Substitutions in a minibinder against a halobacterial STAS/SEC14 domain-containing protein

Target, a STAS/SEC14 domain-containing protein from Halobacteria (possibly a single domain of it): MVSIDDLSHVEYERSGSVGVWRITDFAAYFDSGEIEHGQDHYREEAGKDSMDGTVIVIENAESLGSAIQDSLDHINEEWSKLADDVNIDRLAYVAEGMMSTTVKMKTETDVETESFDSAEEAVEWCQRA

Starting minibinder, 69 residues: HLSPEELLDAAEERARQIFSRRIAAVKEAAPLIDDGVRRRLSYAPIGTFLRTILTINARREEVARLRAQ

This is the structural model for those sequences.
């Protein structure tokens, strides 16, 4: 079991049936060896019976520019599988500081995925499932 | 004779080409490898790409700052 306190680049909070994971340094998260521990934390929290949705917030996304969009297509392919494994219905992405992002919807899972301009919009969308 | 901006644009384009090739290779291998290996192989190209882009963008900001002097 991995506590959120053991992760340097991720913060977590819950809003009703929606879990919100805020990745504070997206590039470092992939580099740090934390990503497997973050996924263990995700499975534990998102796998709870009352959870319907997941929001991933990427802080300071503007520093990565269009690379966020190029990466999200591939990340969503993998992370929608994690969401499906724990019976999450909706997975939302928020790239803070960016005006437009899109998530390609062609994955091998039934998990609905979408991107939003704010965490508030993303949480509302996940709750409407 | 390329400007600093043009050199940084070319570096980004090269980084995208490398990223695309590595992701394609992982997708071709995915049916042949176990899930844990696939996950690790899927994430490494992303991490390298994002780190490279952060470096390029930091240098773009430095160039912009120097020109504002």
């Amino acid at each position: 079991m991995v506590s959120i306190d053991d992760l340097s680049h991720v913060e977590y909070e819950r809003s009703g049936s929606v879990g919100v994971w805020r990745i504070t340094d997206f590039a470092a998260y992939f580099d740090s060896g934390e990503i497997e521990h973050g996924q263990d934390h995700y499975r534990e929290e998102a796998g709870k019976d009352s959870m319907d949705g997941t929001v991933i917030v990427i802080e300071n996304a503007e520093s990565l520019g269009s690379a966020i969009q190029d990466s999200l297509d591939h990340i969503n392919e993998e992370w929608s599988k994690l969401a499906d494994d724990v019976n999450i219905d909706r997975l939302a992405y928020v790239a803070e500081g960016m005006m437009s992002t899109t998530v390609k919807m062609k994955t091998e899972t039934d998990v609905e995925t979408e991107s939003f301009d704010s965490a508030e919009e993303a949480v509302e969308w996940c709750q409407r499932a | 004779h390329l400007s600093p901006e043009e050199l940084l644009d070319a570096a980004e384009e090269r980084a995208r080409q490398i990223f695309s090739r590595r992701i394609a290779a992982v997708k071709e291998a995915a049916p042949l490898i176990d899930d844990g290996v696939r996950r690790r192989l899927s994430y490494a190209p992303i991490g390298t790409f994002l780190r490279t882009i952060l470096t390029i963008n930091a240098r773009r900001e430095e160039v912009a700052r120097l020109r504002a002097q």

The site was largely helical. Its nonpolar target residues included Phe26, Phe30, Ile35, Leu64, Ala67 and Ile75, accompanied by His74 and the acidic Asp31, Glu36, Asp70, Glu77 and Glu78. Binder helix 1 lay along the target from Ser66 to Glu77, while helix 2 supplied most of the nonpolar packing. All structures and binding outcomes came from computation rather than measurement. Below, residues belong to the binder unless assigned to the target.

1. With p.Phe49Leu, predicted affinity was neither appreciably raised nor lowered relative to the starting design. In helix 2, Phe49 had rested against target Ala67 and Asp70, whereas the smaller leucine only grazed target Ala67 and Ser71. An aromatic ring therefore appeared dispensable here. The starting design remained the running best.

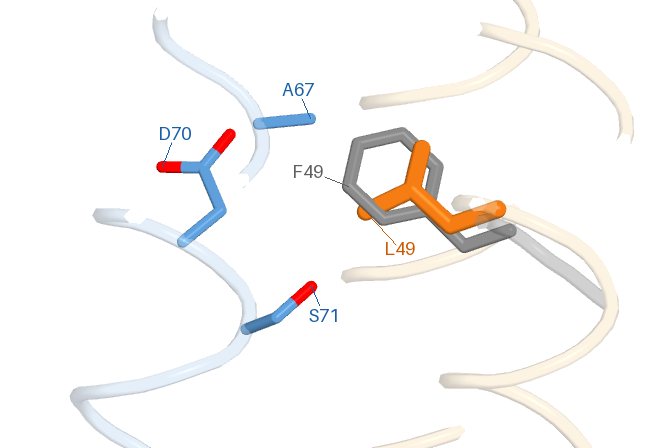
The p.Phe49Leu substitution, with the old side chain in gray, the new one in orange, and target Ala67, Asp70 and Ser71 in blue. Each close-up shows one of several predicted models, with close polar atoms joined by dashes; the text follows the consensus of the predictions, so the two can differ.

2. Modelled binding by the p.Phe49Lys/p.Leu50Met variant trailed that of the running best by a wide margin. Leu50, in helix 2, had nestled among target Phe26, Ala27, Phe30 and Leu64, but the variant could not be reliably positioned. Partly burying a lysine charge beside this nonpolar cluster may have been costly, although the effects of the two substitutions were not separable.

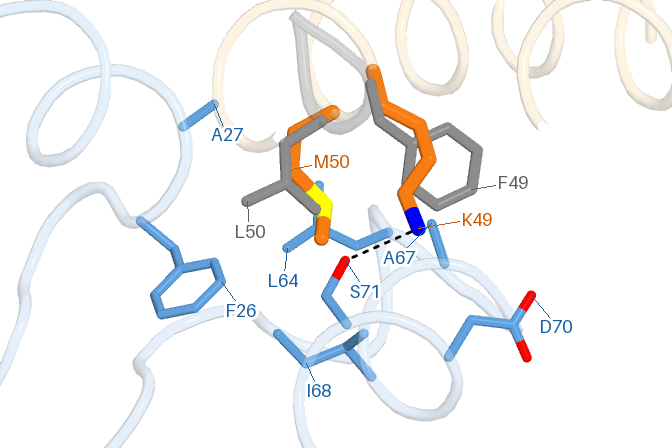
The p.Phe49Lys/p.Leu50Met substitutions with target Phe26, Leu64, Ala67 and Asp70.

3. The p.Leu54Gln substitution spared predicted affinity for the target. Leu54, in helix 2, had contacted target Ser63 and Leu64, and glutamine retained the latter contact. Its methylene groups plausibly supplied enough packing at a position that could accommodate a polar tip. The substitution was not kept.

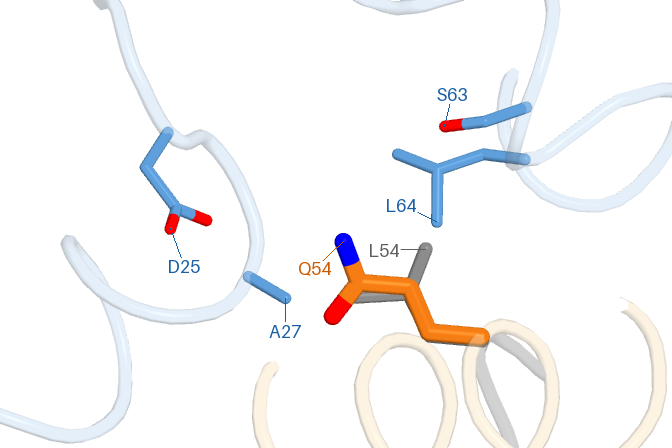
The p.Leu54Gln substitution with target Asp25, Ala27, Ser63 and Leu64.

4. The computed effect of p.Ile23Lys/p.Leu50Val was to lower affinity. In helix 1, Lys23 lay against target His74, as isoleucine had. The shorter Val50 no longer reached target Phe30, and Tyr43 lost its packing and hydrogen bond with target Trp79, although new hydrogen bonds formed to target Ser66 and His74. Poorer filling of the nonpolar patch was one possible cause, but the lysine could also have contributed.

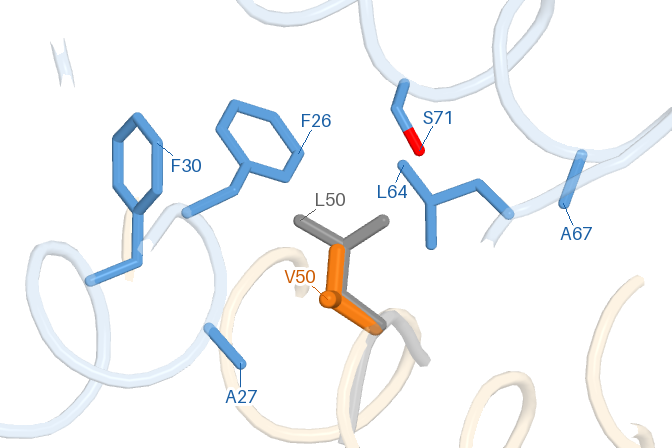
The p.Leu50Val substitution with target Phe26, Ala27, Phe30 and Leu64.

5. The p.Leu50Tyr/p.Asn57Met variant's predicted affinity seemed about the same as that of the running best. Tyr50 preserved the leucine's contacts, reached target Ala67 and hydrogen-bonded to target Ser71. Farther along helix 2, Met57 merely brushed target Ser63, whose backbone had hydrogen-bonded to the asparagine. Polar contacts with target Glu78 were gained, while Tyr43 disengaged from target Trp79. Gains and losses may have cancelled, and neither substitution was retained.

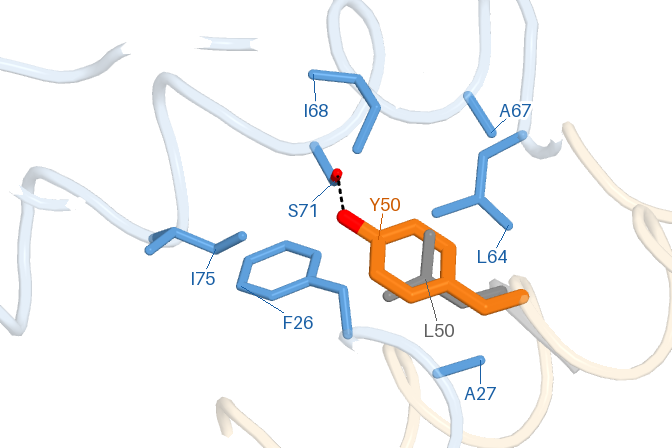
The p.Leu50Tyr substitution with target Phe26, Leu64, Ala67 and Ser71.

6. The p.Phe49Arg/p.Leu54Phe pair yielded a binder expected to grip the target far less firmly than the running best. No dependable bound arrangement emerged, so the new contacts were unknown. As in variant 2, a positive charge replaced the ring beside target Ala67 and Asp70, suggesting that a nearby acid did not make this position suitable for a basic residue. The bulkier Phe54 could not be excluded as a cause.

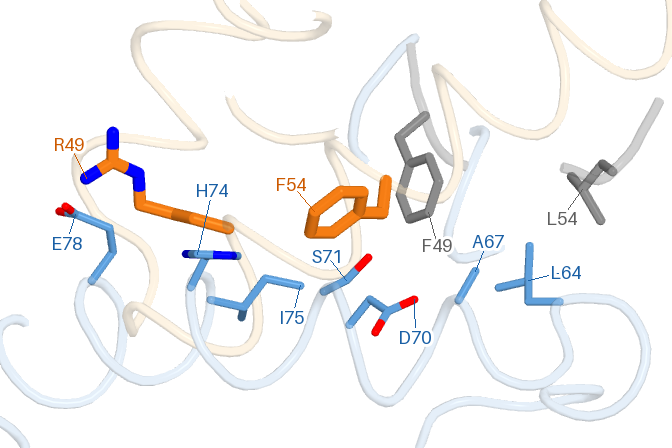
The p.Phe49Arg/p.Leu54Phe variant superimposed on the earlier design's pose, with target Leu64, Ala67, Asp70 and His74.

7. With p.Tyr43Leu/p.Phe49Ile, predicted affinity was greatly lowered relative to the running best, and the binder's placement became uncertain. Tyr43, in helix 2, had fitted against target Phe30, Ile35, Gln39 and Trp79, hydrogen-bonding to the last two. Leucine offered neither ring nor hydroxyl. The tolerance of Leu49 in variant 1 pointed toward position 43, though the β-branched Ile49 might have behaved differently.

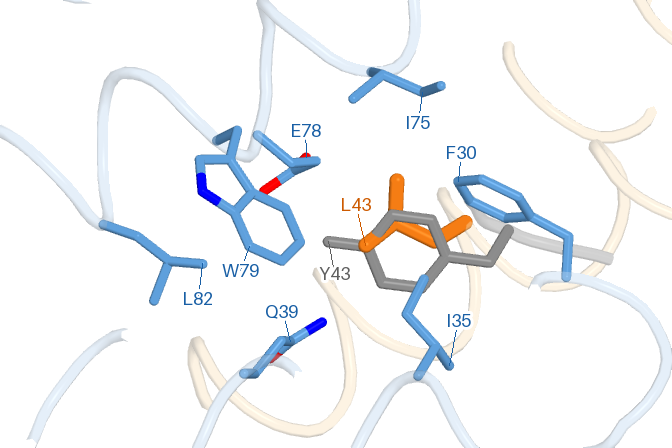
The p.Tyr43Leu substitution with target Phe30, Ile35, Gln39 and Trp79.

8. Modelled binding by the p.Ser20Phe variant surpassed that of the running best. Ser20, in helix 1, had made no persistent contact, whereas the phenylalanine ring reached target Asp70 and lay against it. The larger side chain probably buried additional surface, since even an acidic residue offers carbon atoms for packing. This variant became the running best.

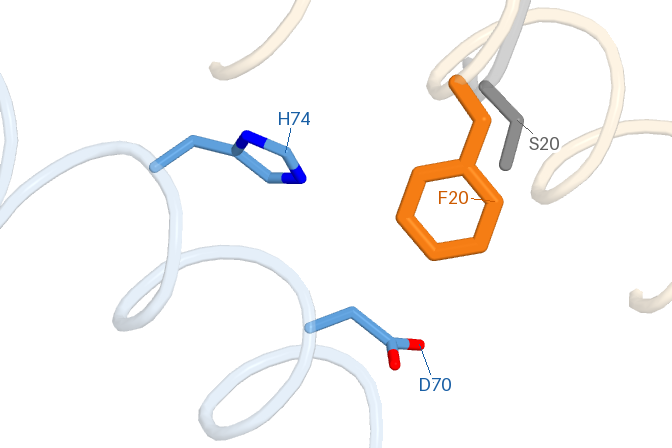
The p.Ser20Phe substitution with target Asp70 and His74.

9. The p.Asn57Phe substitution compromised predicted affinity. The hydrogen bond to the backbone of target Ser63 gave way to packing against that residue, and Tyr43 lost its packing with target Gln39. Variant 5 had shed the same hydrogen bond without a net penalty, so the bulky ring may have done harm by shifting helix 2.

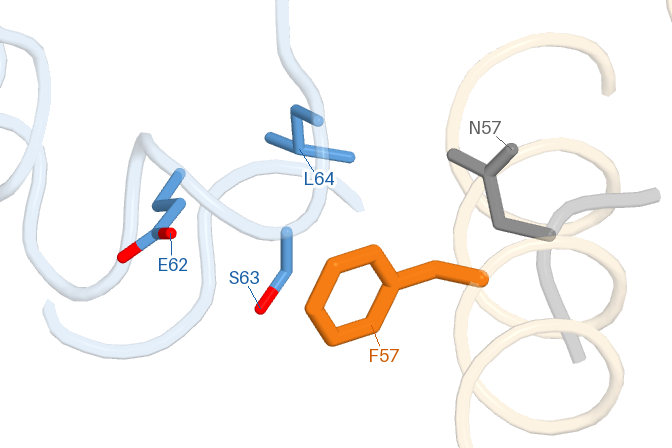
The p.Asn57Phe substitution with target Glu62, Ser63 and Leu64.

10. The computed effect of p.Lys27Arg was to leave affinity essentially unchanged. Arginine preserved the salt bridge from helix 1 to target Glu77 and added a hydrogen bond to target His74. Either basic side chain apparently served this acidic partner, and Lys27 stayed in the running best.

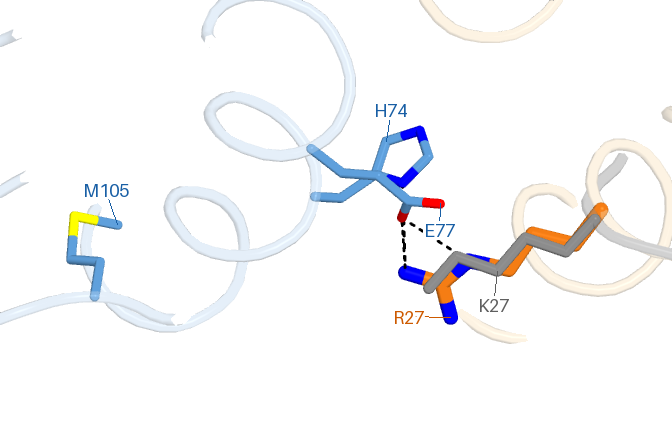
The p.Lys27Arg substitution with target His74, Glu77 and Met105.

11. The p.Phe19Tyr/p.Ile53Leu variant's predicted affinity appeared similar to that of the running best. In helix 1, Phe19 had contacted target Asp70 and His74; tyrosine instead met target Ser71 and His74, hydrogen-bonding to the histidine. In helix 2, Leu53 kept contact with target Ala67 but lost target Leu64. Glu12 also gained a hydrogen bond to target Ser66. The new polar contacts may have offset lost packing, and the pair was not carried forward.

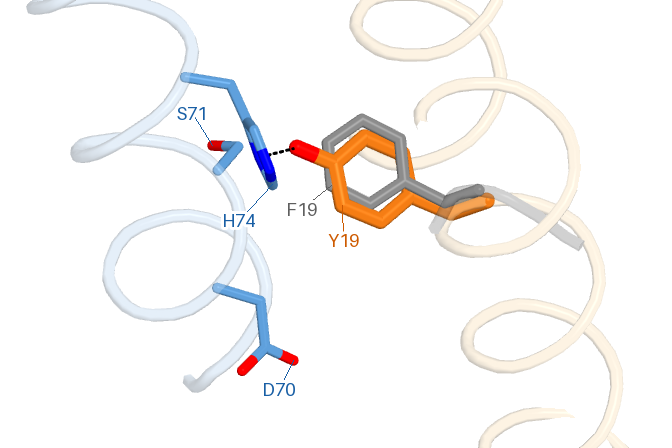
The p.Phe19Tyr substitution with target Asp70, Ser71 and His74.

12. The p.Phe49Tyr/p.Ile53Tyr pair yielded a binder expected to grip the target more firmly than the running best. Tyr49 maintained packing with target Ala67 and Asp70 and added a hydrogen bond to the aspartate. Tyr53 covered target Gly65 as well as Leu64 and Ala67. Hydrogen bonds from Arg16 to target Ser66 and from Asn57 to target Ser63 disappeared. A hydroxyl suited to the acid and a broad ring over the glycine plausibly outweighed these losses, though neither could be credited alone. Both joined Phe20 in the running best.

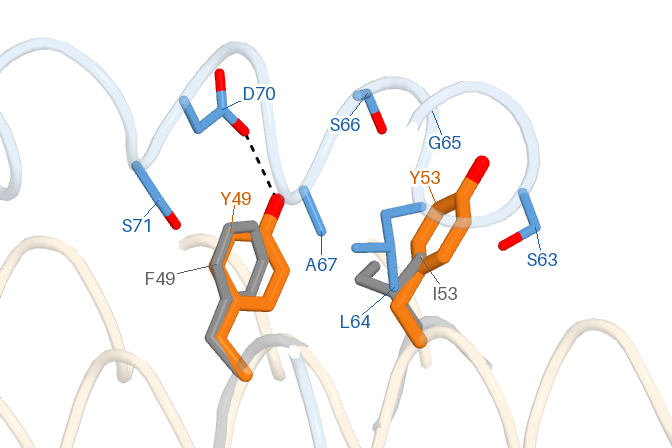
The p.Phe49Tyr/p.Ile53Tyr substitutions with target Leu64, Gly65, Ala67 and Asp70.

13. With p.Ile46Arg, predicted affinity fell far below that of the running best. Ile46, in helix 2, had sat against target Phe30 and Ile75. Arginine kept both contacts and hydrogen-bonded to the backbone of target His74, but Lys27 lost its hydrogen bond to that histidine and Arg39 its salt bridge to target Glu78. Stripping water from a charged group in nonpolar surroundings probably cost more than the new bond returned.

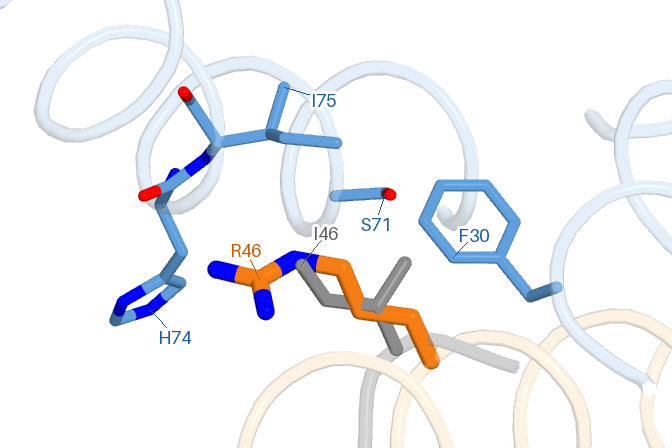
The p.Ile46Arg substitution with target Phe30, Ser71, His74 and Ile75.

14. Modelled binding by the p.Tyr43Phe variant trailed that of the running best. The ring still met target Phe30, Ile35 and Gln39 and now touched target Glu78, but the hydrogen bonds to target Gln39 and Trp79 were gone. Phe19 and Lys27 also lost contacts with target His74. The hydroxyl thus appeared useful, perhaps chiefly through target Gln39, since variant 5 had tolerated losing the tryptophan bond.

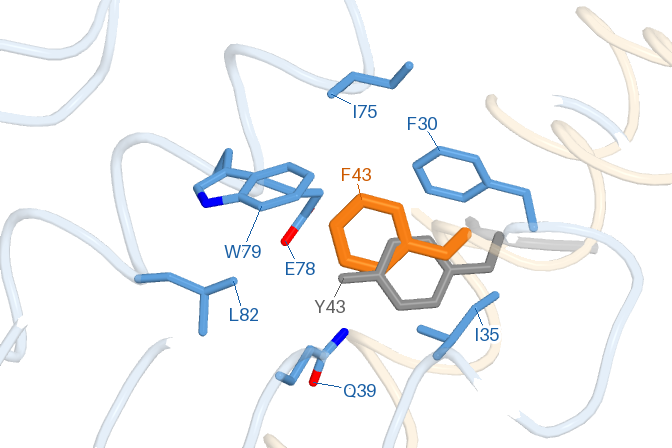
The p.Tyr43Phe substitution with target Phe30, Gln39, Glu78 and Trp79.

15. The p.Tyr43Glu substitution severely compromised predicted affinity, leaving no trustworthy model of the complex. Glutamate could accept hydrogen bonds but lacked the ring that had covered target Phe30 and Ile35. Its negative charge was probably also ill suited to a partly nonpolar site near target Glu78.

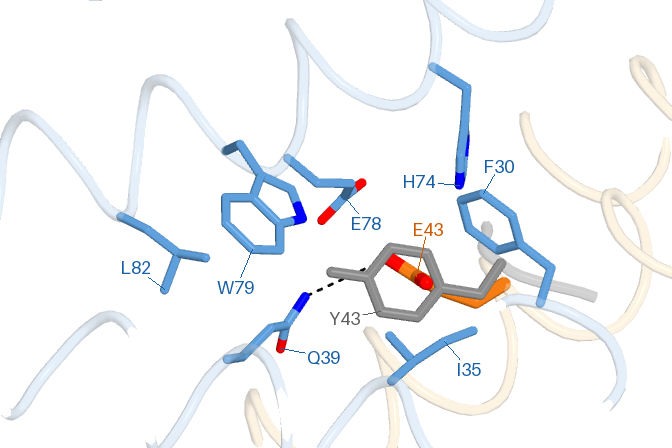
The p.Tyr43Glu substitution with target Phe30, Ile35, Glu78 and Trp79.

16. The computed effect of p.Arg40Trp was to keep affinity about level. Arg40, in helix 2, had lain against target Glu36 and formed a salt bridge with it, whereas tryptophan found no lasting partner. That ion pair apparently contributed little, as is common where water competes for the charges. The running best was unchanged.

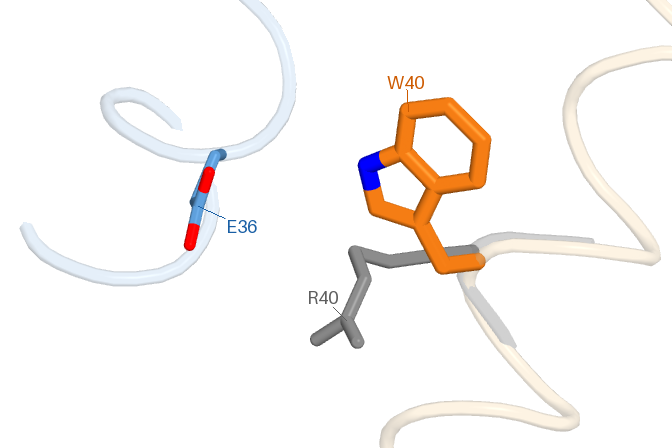
The p.Arg40Trp substitution with target Glu36.

17. The p.Phe19Trp variant's predicted affinity was far lower than that of the running best. Tryptophan contacted target Asp70, Ser71 and His74, just as phenylalanine had, but the neighboring Phe20 lost its packing with target Asp70. The larger indole may have crowded this part of helix 1, although the contacts did not explain so large a drop.

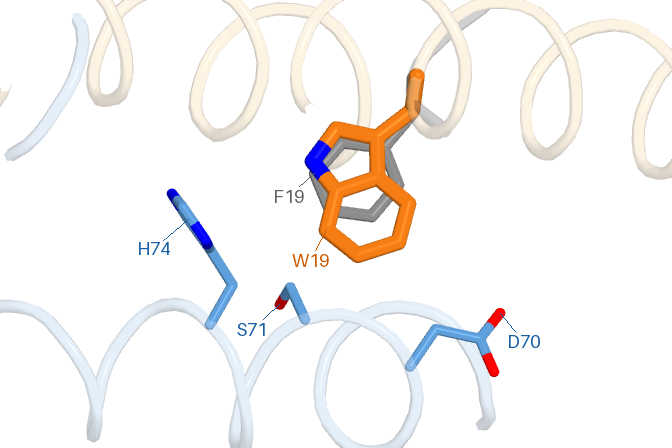
The p.Phe19Trp substitution with target Asp70, Ser71 and His74.

18. The p.Arg16Lys substitution yielded a binder expected to grip the target about as firmly as the running best. Both side chains formed a salt bridge from helix 1 to target Asp70, suggesting that this contact did not require arginine's guanidinium group. Arg16 was retained.

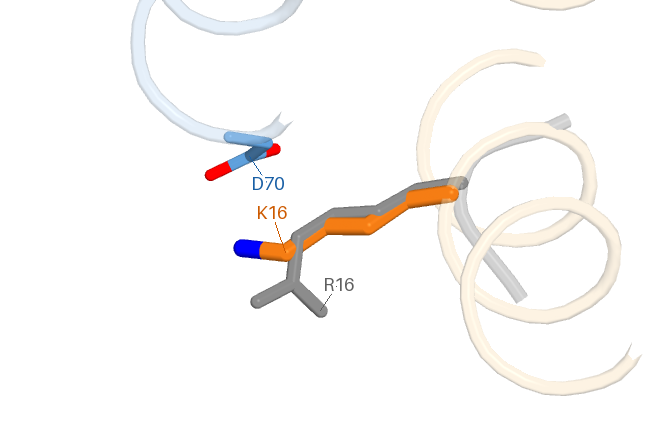
The p.Arg16Lys substitution with target Asp70.

The overall best was variant 12, which carried p.Ser20Phe/p.Phe49Tyr/p.Ile53Tyr. It had a confidently modelled interface and was predicted to bind far better than the starting design.

Final sequence: HLSPEELLDAAEERARQIFFRRIAAVKEAAPLIDDGVRRRLSYAPIGTYLRTYLTINARREEVARLRAQ

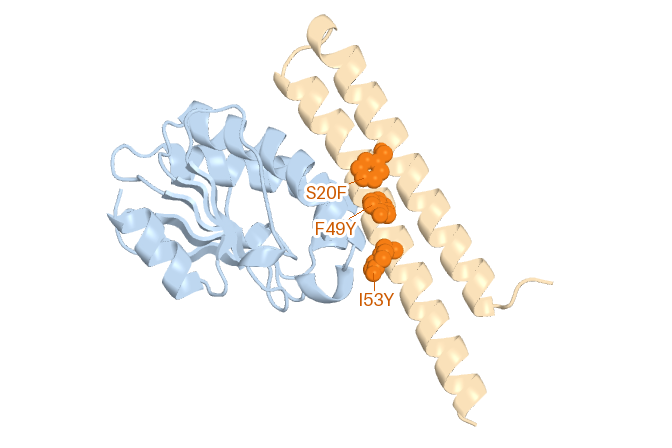
The final complex, with the target in pale blue, the binder in pale orange and the side chains that differ from the start as orange spheres.

For this target, the predictions favored an uncharged, largely hydrophobic core on helix 2. Position 43 was best served by tyrosine, with its ring against target Phe30 and Ile35 and its hydroxyl bonded to target Gln39 and Trp79. Nonpolar Ile46 suited target Phe30 and Ile75, while Leu50 filled the patch around target Phe26 and Leu64. Tyrosines at 49 and 53 were favored as a pair. On helix 1, the preferred arrangement placed a phenylalanine-sized ring at 19 and phenylalanine at 20, against target Asp70. Either lysine or arginine served at 16 and 27, opposite target Asp70 and Glu77, and positions 40 and 54 each tolerated a change in chemistry.

The predictions disfavored arginine at 46, glutamate or loss of the hydroxyl at 43, tryptophan at 19 and phenylalanine at 57. Basic residues at 49 and valine at 50 were also suspect, although they were seen only alongside other substitutions.